# Reading a minibinder's interface with ribonuclease HII

The binder covers a stretch of ribonuclease HII from Syntrophotalea carbinolica where helices, strands and loops present hydrophobic patches among several arginines. It is a 69-residue minibinder with two helices joined by a loop. All structures and binding outcomes here are computed, not measured.

Target sequence: MLELFPSEDVSPLYFEQRLSRQGYRRIAGIDEAGRGPLAGPVVAAAVVLPPVFDLPGLNDSKKISAKLREKLFPQIRRQALDYGIGLASAQEVDGLNVLQATLLAMRRALDRLAQPADYLLVDGITPVPLPLPQKTLKQGDSRSLSIAAASVLAKVVRDRLMTTYDARFPEYGFAGHKGYGSAAHRAAIARLGPCPLHRATFRGVREYL

Starting binder: SKKEYLIAHIALDRLDLIWSVLIENVDDDELDPTLTKEQKKIRRKRKKKQEKIFKKKRDKIIDFLEKNQ

The predicted pose of the binder on its target:
């Protein structure tokens, strides 16, 4: 039997290791959290991993519970070579649009690295508007460990922010729904009107302005 | 305005959380025997870079809040 194009299980570091063999030294995985919510910021993270990196449970971030994400978060911070966090506010989402605000958050995350990245692995289909080599990966958080690490950092930071904001605006339920358009959140907006965390241009918010 | 005042507090809450995530407890890295010299150097650089950004933004927000109380 002749096998022309064999299919093998791919290492979670496959992209990072290939790029390292091509001479790239600081490969950043990038992901965001919070494009869909009615309230709160978009949060992006950039993570540079060491050439040998193994953290059980990370390579499937889509299936990771909130409790496991909180456990992984300090371990990623400790074991990554570098990382950065960038945000775009609800006002910036309104002033731009959610795609451009996401790209802004990603640029900010990259700017906050201690040393510049020389290659980007970006979750999704849209490259960051920077003159750097990069590869977009659909479902990149299940295909690249550096993107998976970025996914966890972005989600944990955003969830913690929304919990903090619940203390400041206790009547909307931000600690539970994290700003997403649940029935309870939409009911609170209808009863009370939006607060400054709300994305004024989004459906479900703009009708009350 | 009251809306601007609330937005400033939202921004301050955000900065304080980012400080705790990115900057606080980095000094423990210097005592960590599992970190290489290069890892410690990168972490010191990130801390210094973030401290400058954090202080500048925080000072602007505090100044606004004090002038508009």
């Amino acid at each position: 039997m002749l096998e022309l194009f064999p299919s093998e299980d791919v290492s979670p570091l496959y992209f990072e290791q290939r790029l390292s063999r091509q001479g790239y030294r600081r490969i950043a995985g990038i992901d965001e959290a919070g494009r869909g919510p009615l309230a709160g910021p978009v949060v992006a993270a950039a993570v540079v991993l060491p050439p040998v990196f193994d953290l059980p449970g990370l390579n499937d971030s889509k299936k990771i519970s909130a409790k496991l994400r909180e456990k992984l978060f300090p371990q990623i911070r400790r074991q990554a070579l570098d990382y950065g966090i960038g945000l775009a506010s609800a006002q910036e989402v309104d002033g731009l649009n959610v795609l451009q605000a996401t790209l802004l958050a990603m640029r900010r995350a990259l700017d906050r690295l201690a040393q510049p990245a020389d290659y980007l692995l970006v979750d999704g289909i849209t490259p960051v508007p920077l003159p750097l080599p990069q590869k977009t990966l659909k479902q990149g958080d299940s295909r690249s460990l550096s993107i998976a690490a970025a996914s966890v950092l972005a989600k944990v930071v955003r969830d913690r922010l929304m919990t903090t904001y619940d203390a400041r605006f206790p009547e909307y339920g931000f600690a539970g729904h994290k700003g997403y358009g649940s029935a309870a959140h939409r009911a609170a907006i209808a009863r009370l009107g939006p607060c400054p965390l709300h994305r004024a241009t989004f459906r479900g918010v703009r009708e009350y302005l | 305005s009251k809306k601007e005042y609330l937005i400033a507090h939202i921004a301050l809450d955000r900065l304080d959380l980012i400080w705790s995530v990115l900057i606080e407890n980095v000094d423990d890295d210097e005592l960590d025997p599992t970190l290489t010299k290069e890892q410690k150097k990168i972490r010191r650089k990130r801390k210094k870079k973030q401290e400058k950004i954090f202080k500048k933004k925080r000072d602007k927000i505090i100044d606004f809040l004090e002038k508009n109380q």

## 1. R14E

What happens when binder R14, lying in the first helix against target L87 and L161, reverses its charge?

Computed binding goes up, and this candidate becomes the running best. E14 keeps both contacts and hydrogen-bonds to target Y165. That bond probably helps, as may a negative charge on an arginine-rich surface.

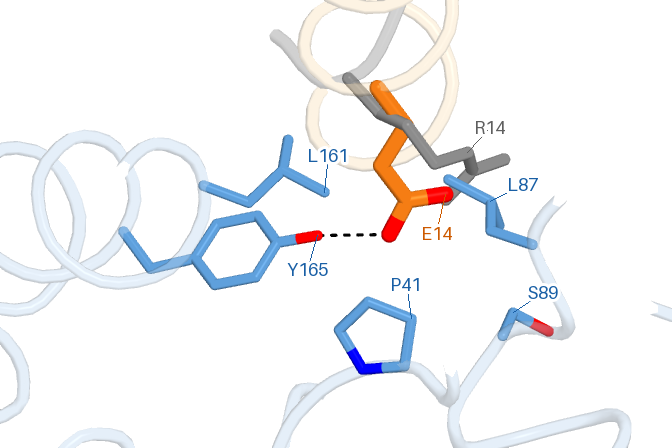
R14E near target L87, L161 and Y165, with the old side chain gray, the new one orange and target residues blue. The close-ups each come from a single predicted structure, whose polar contacts are dashed; only those that persist from model to model count as bonds in the text.

## 2. K49M

Can methionine replace the second helix's K49, which hydrogen-bonds to the backbone of target D111 and L113?

Computed binding is essentially unchanged, so K49 stays. M49 rests against target R112 and A114, perhaps trading hydrogen bonds for packing of similar worth.

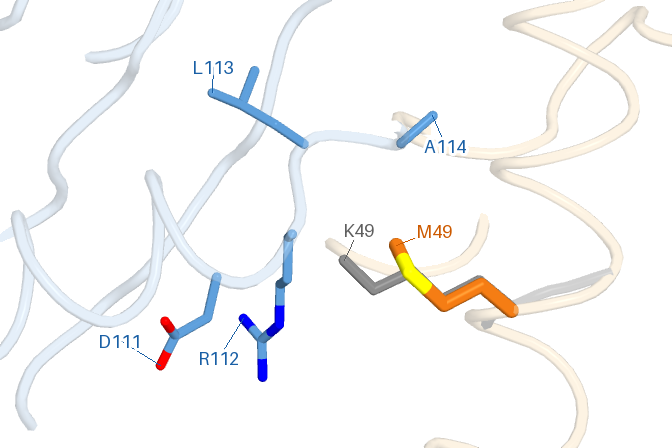
K49M beside target D111, R112, L113 and A114.

## 3. H9Q and Q39V

Binder H9 leans on target R168, while Q39, in the second helix, hydrogen-bonds to the backbone of target R78 and Q79. How does changing both fare?

The calculation favors the pair, and both carry forward. Q9 adds a hydrogen bond to target R168, whereas V39 loses the backbone bonds and only grazes the target. Q9 seems the likelier contributor, though neither mutation is tested alone.

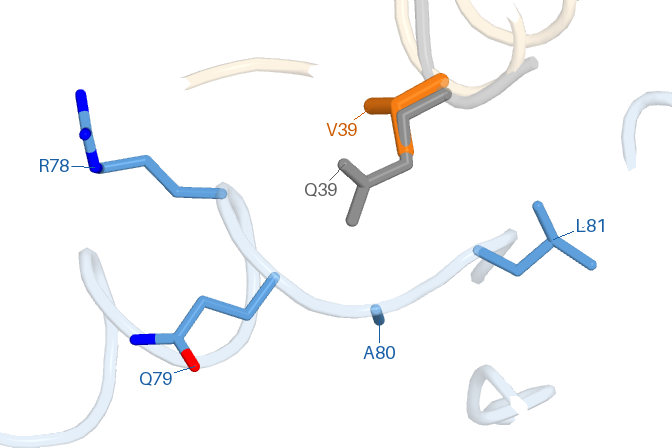
Q39V beside target R78, Q79, A80 and L81.

## 4. L22N and K57L

What follows from replacing binder L22, nestled against target Y83, G84 and R112, together with binder K57, close to that same arginine?

Computed binding goes down, and neither mutation is kept. N22 merely brushes target Y83 and I85, and L57 has no lasting contact. Lost hydrophobic packing is a plausible cause, but either change could contribute.

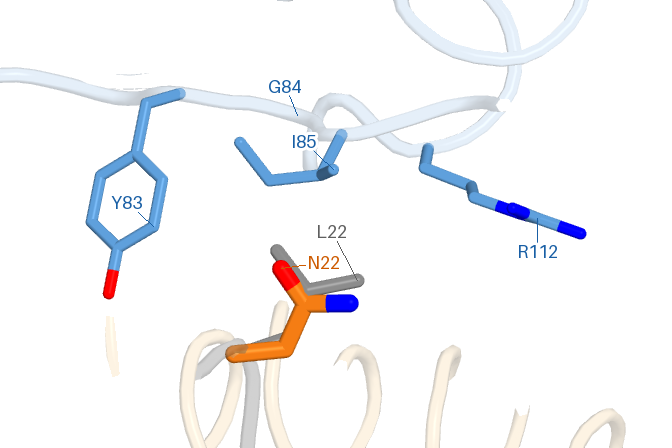
L22N among target Y83, G84, I85 and R112.

## 5. Q9N and R46I

Binder Q9 hydrogen-bonds to target R168, and the second helix's R46 makes a salt bridge with target D82 and hydrogen bonds with Y83. What do shorter side chains do?

Computed binding falls sharply, leaving the running best in place. No reliable bound arrangement emerges, so the new contacts are unknown. Isoleucine cannot reproduce arginine's polar interactions, which may explain the fall, although Q9N could share the blame.

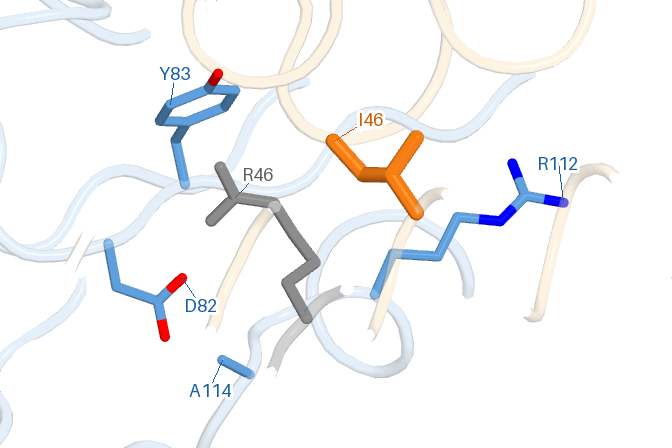
R46I, overlaid on the earlier design's pose, near target D82 and Y83.

## 6. K57E

Binder K57 sits near the similarly charged target R112. How does an opposite charge compare?

It is disfavored by the calculation, so K57 remains. E57 finds no stable partner, and the salt bridge between binder D29 and target R77 disappears. The local contacts do not explain the decline.

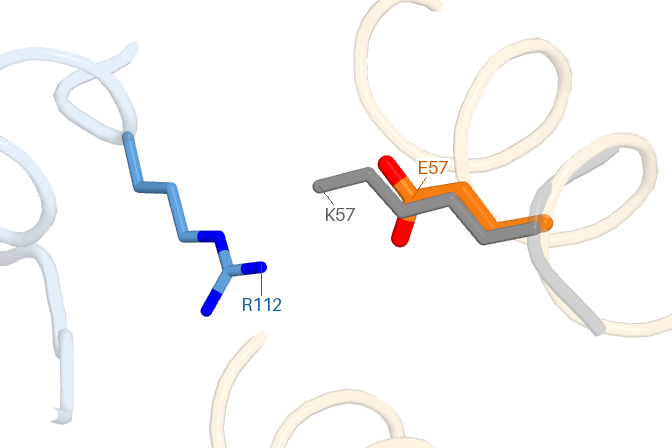
K57E with target R112.

## 7. R43P and Q50E

In the second helix, R43 hydrogen-bonds to the backbone of target R77 and A80, and Q50 touches target R112. What do proline and glutamate bring?

Computed binding drops, and the candidate is set aside. E50 gains a salt bridge with target R112, but P43 makes no persistent contact. Losing the backbone bonds, or straining the helix with proline, may outweigh the gain.

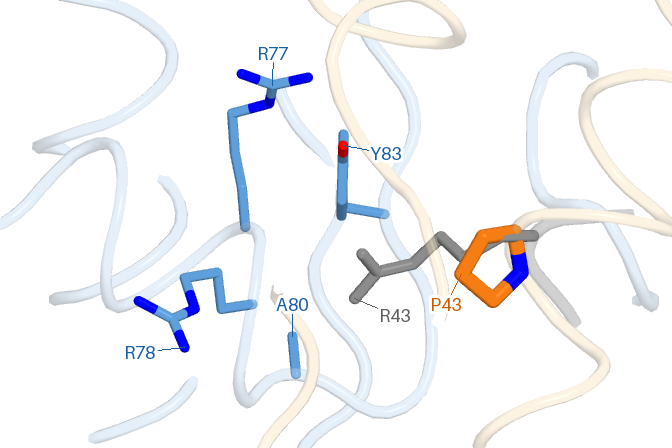
R43P near target R77, R78, A80 and Y83.

## 8. L6F and I7W

Early in the first helix, L6 meets target F169 and P196, and I7 meets target Q91. How do aromatic rings fare here?

The calculation disfavors them, and the running best stands. Both rings reach target L197, but binder I10 loses its packing against target F169, as does binder E14 against target Y165. The added bulk may displace its neighbors.

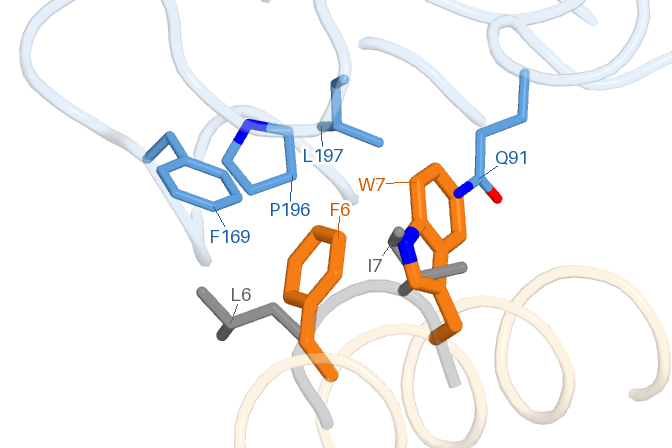
L6F and I7W against target Q91, F169, P196 and L197.

## 9. D13E and D29F

The first helix's D13 and D29 form salt bridges with target R168 and R77, respectively, and D13 also touches target T164. What if both change?

Computed binding decreases, so both aspartates stay. E13 holds its bridge but leaves target T164, while F29 has no regular contact. Either loss could account for the result.

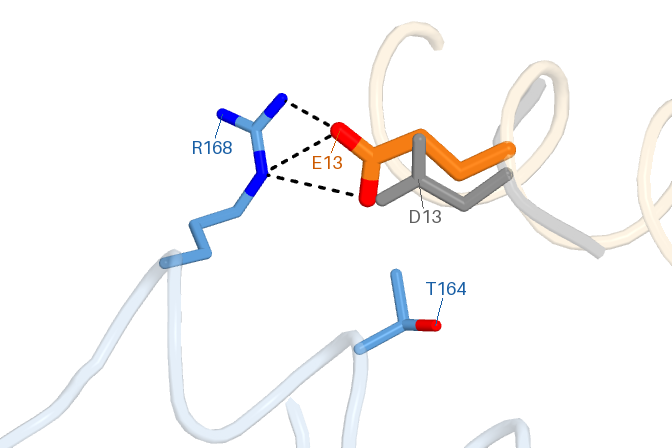
D13E beside target T164 and R168.

## 10. I42L and K52P

What comes of changing two second-helix residues, I42, which lies against target L81, D82 and Q115, and K52, which has no consistent target contact?

Computed binding rises, giving a new running best. L42 touches target L81, A114 and Q115, while P52 stays off the interface. Leucine may fit better, but proline could also reshape the helix, and their effects cannot be separated.

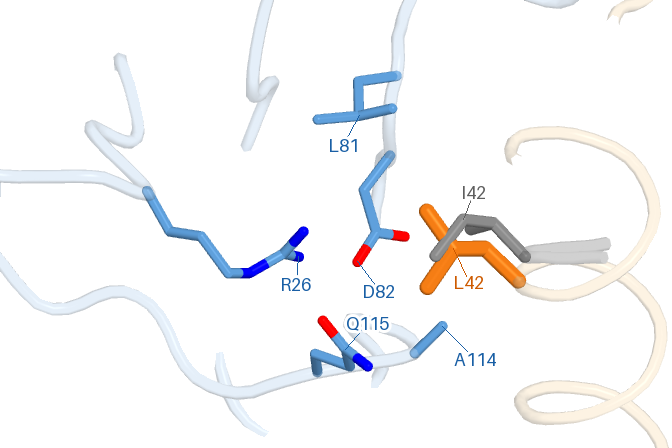
I42L among target L81, D82, A114 and Q115.

## 11. D13Q and R46E

Binder D13 pairs with target R168, and binder R46 with target D82. What if the first becomes neutral and the second negative?

The calculation strongly disfavors this candidate, and it is dropped. Both salt bridges vanish, along with the hydrogen bonds from position 46 to target Y83. Repulsion between binder E46 and target D82 probably compounds these losses.

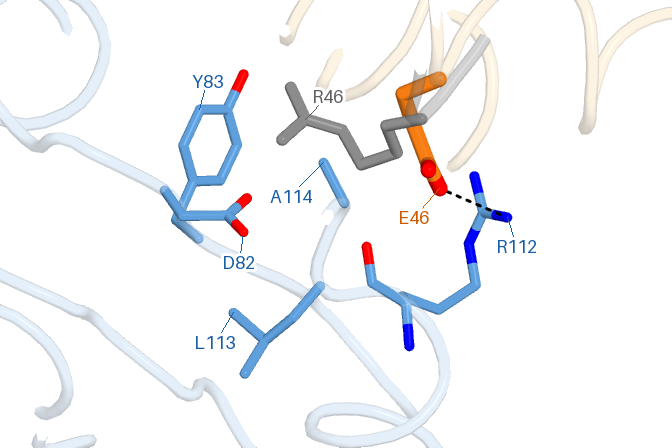
R46E near target D82, Y83 and A114.

## 12. N25P and V39Q

Binder N25, late in the first helix, touches target R77, and binder V39 now touches target L81. How does a proline fare alongside the original glutamine?

Computed binding goes up, and both mutations join the running best. P25 still touches target R77, while Q39 hydrogen-bonds to the backbone of target R78, Q79 and A80. Those bonds are a likely reason, suggesting that valine was earlier just a passenger, though proline may contribute too.

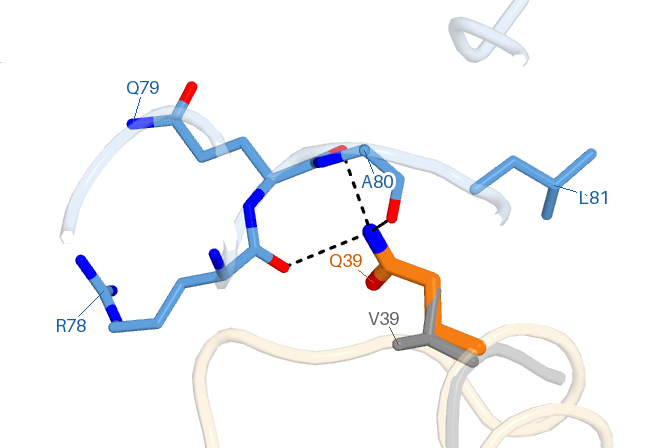
V39Q beside target R78, Q79, A80 and L81.

## 13. D32N

In the binder's loop, D32 forms a salt bridge with target R78. Does its neutral counterpart serve equally well?

Computed binding declines, so D32 is retained. N32 only skims the arginine. Because the two side chains are similar in size, the charge is probably what matters.

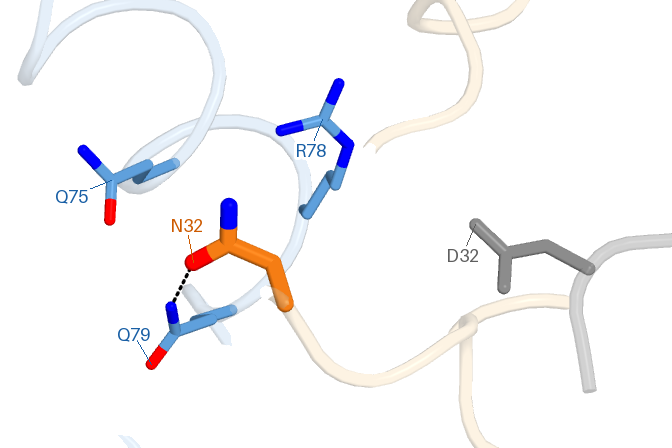
D32N near target Q75, R78 and Q79, with the old binder overlaid on the new pose.

## 14. D29F

What does phenylalanine do on its own in place of binder D29, the salt-bridge partner of target R77?

It is disfavored by the calculation and left out. F29 settles on no target residue, and although binder V21 gains contacts, they apparently cannot compensate for the missing bridge.

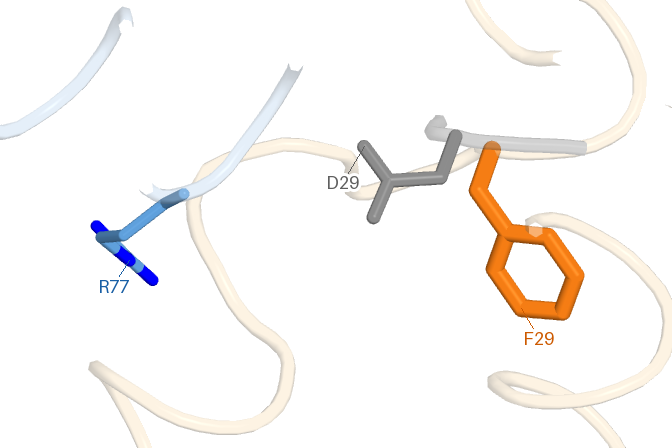
D29F with target R77.

## 15. T34Q and K45L

The binder's loop residue T34 grazes target R78, and the second helix's K45 lies along target A114 and Q115. How does replacing both turn out?

Computed binding goes down, and the running best is unchanged. Q34 remains marginal, and L45 scarcely reaches the lysine's partners. Reduced packing may be responsible, along with loss of the bridge between binder D29 and target R77.

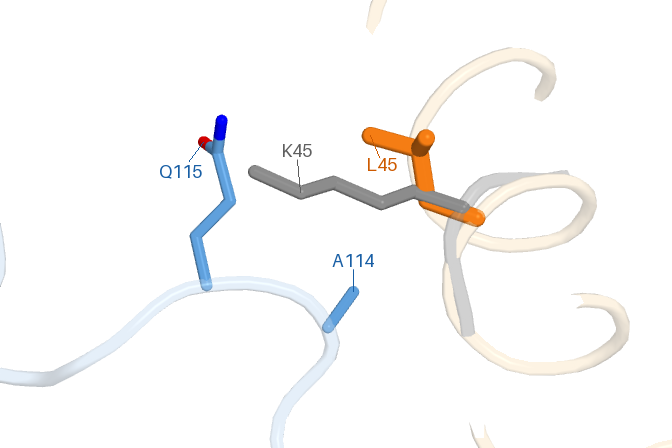
K45L beside target A114 and Q115.

## What does this target want from a binder?

The best design overall is candidate 12, with computed binding far above the start. It carries H9Q, R14E, N25P, I42L and K52P.

Final binder: SKKEYLIAQIALDELDLIWSVLIEPVDDDELDPTLTKEQKKLRRKRKKKQEPIFKKKRDKIIDFLEKNQ

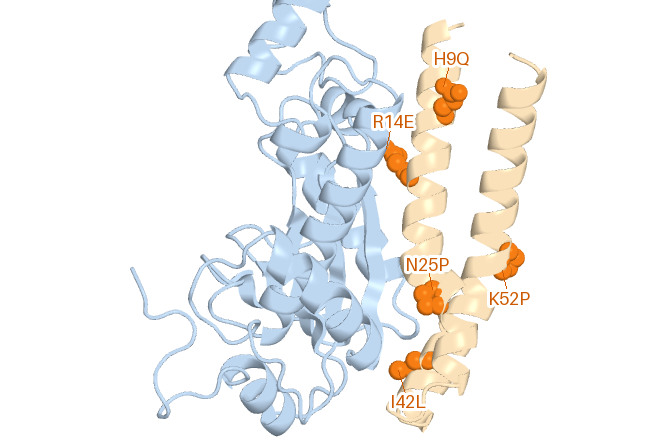
The final complex, with the target pale blue, the binder pale orange and side chains that differ from the start as orange spheres.

Along the binder's first helix, the predictions favor moderately sized hydrophobic side chains at 6, 7, 10, 17, 18, 21 and 22, with glutamate at 14 facing target Y165. They also favor aspartates at 13, 29 and 32, opposite target R168, R77 and R78, and probably glutamine at 9. On the second helix, the favored design uses Q39 and R43 to hydrogen-bond to the target's backbone, L42 and K45 for packing, and R46 to engage target D82 and Y83.

Replacing binder R46 looks riskiest, since both of the steepest computed declines involve it, though each includes another mutation. The predictions also argue against paired aromatics at 6 and 7, removing the charge at 29 or 32, and assuming that any nearby arginine calls for an acid, as K57E shows.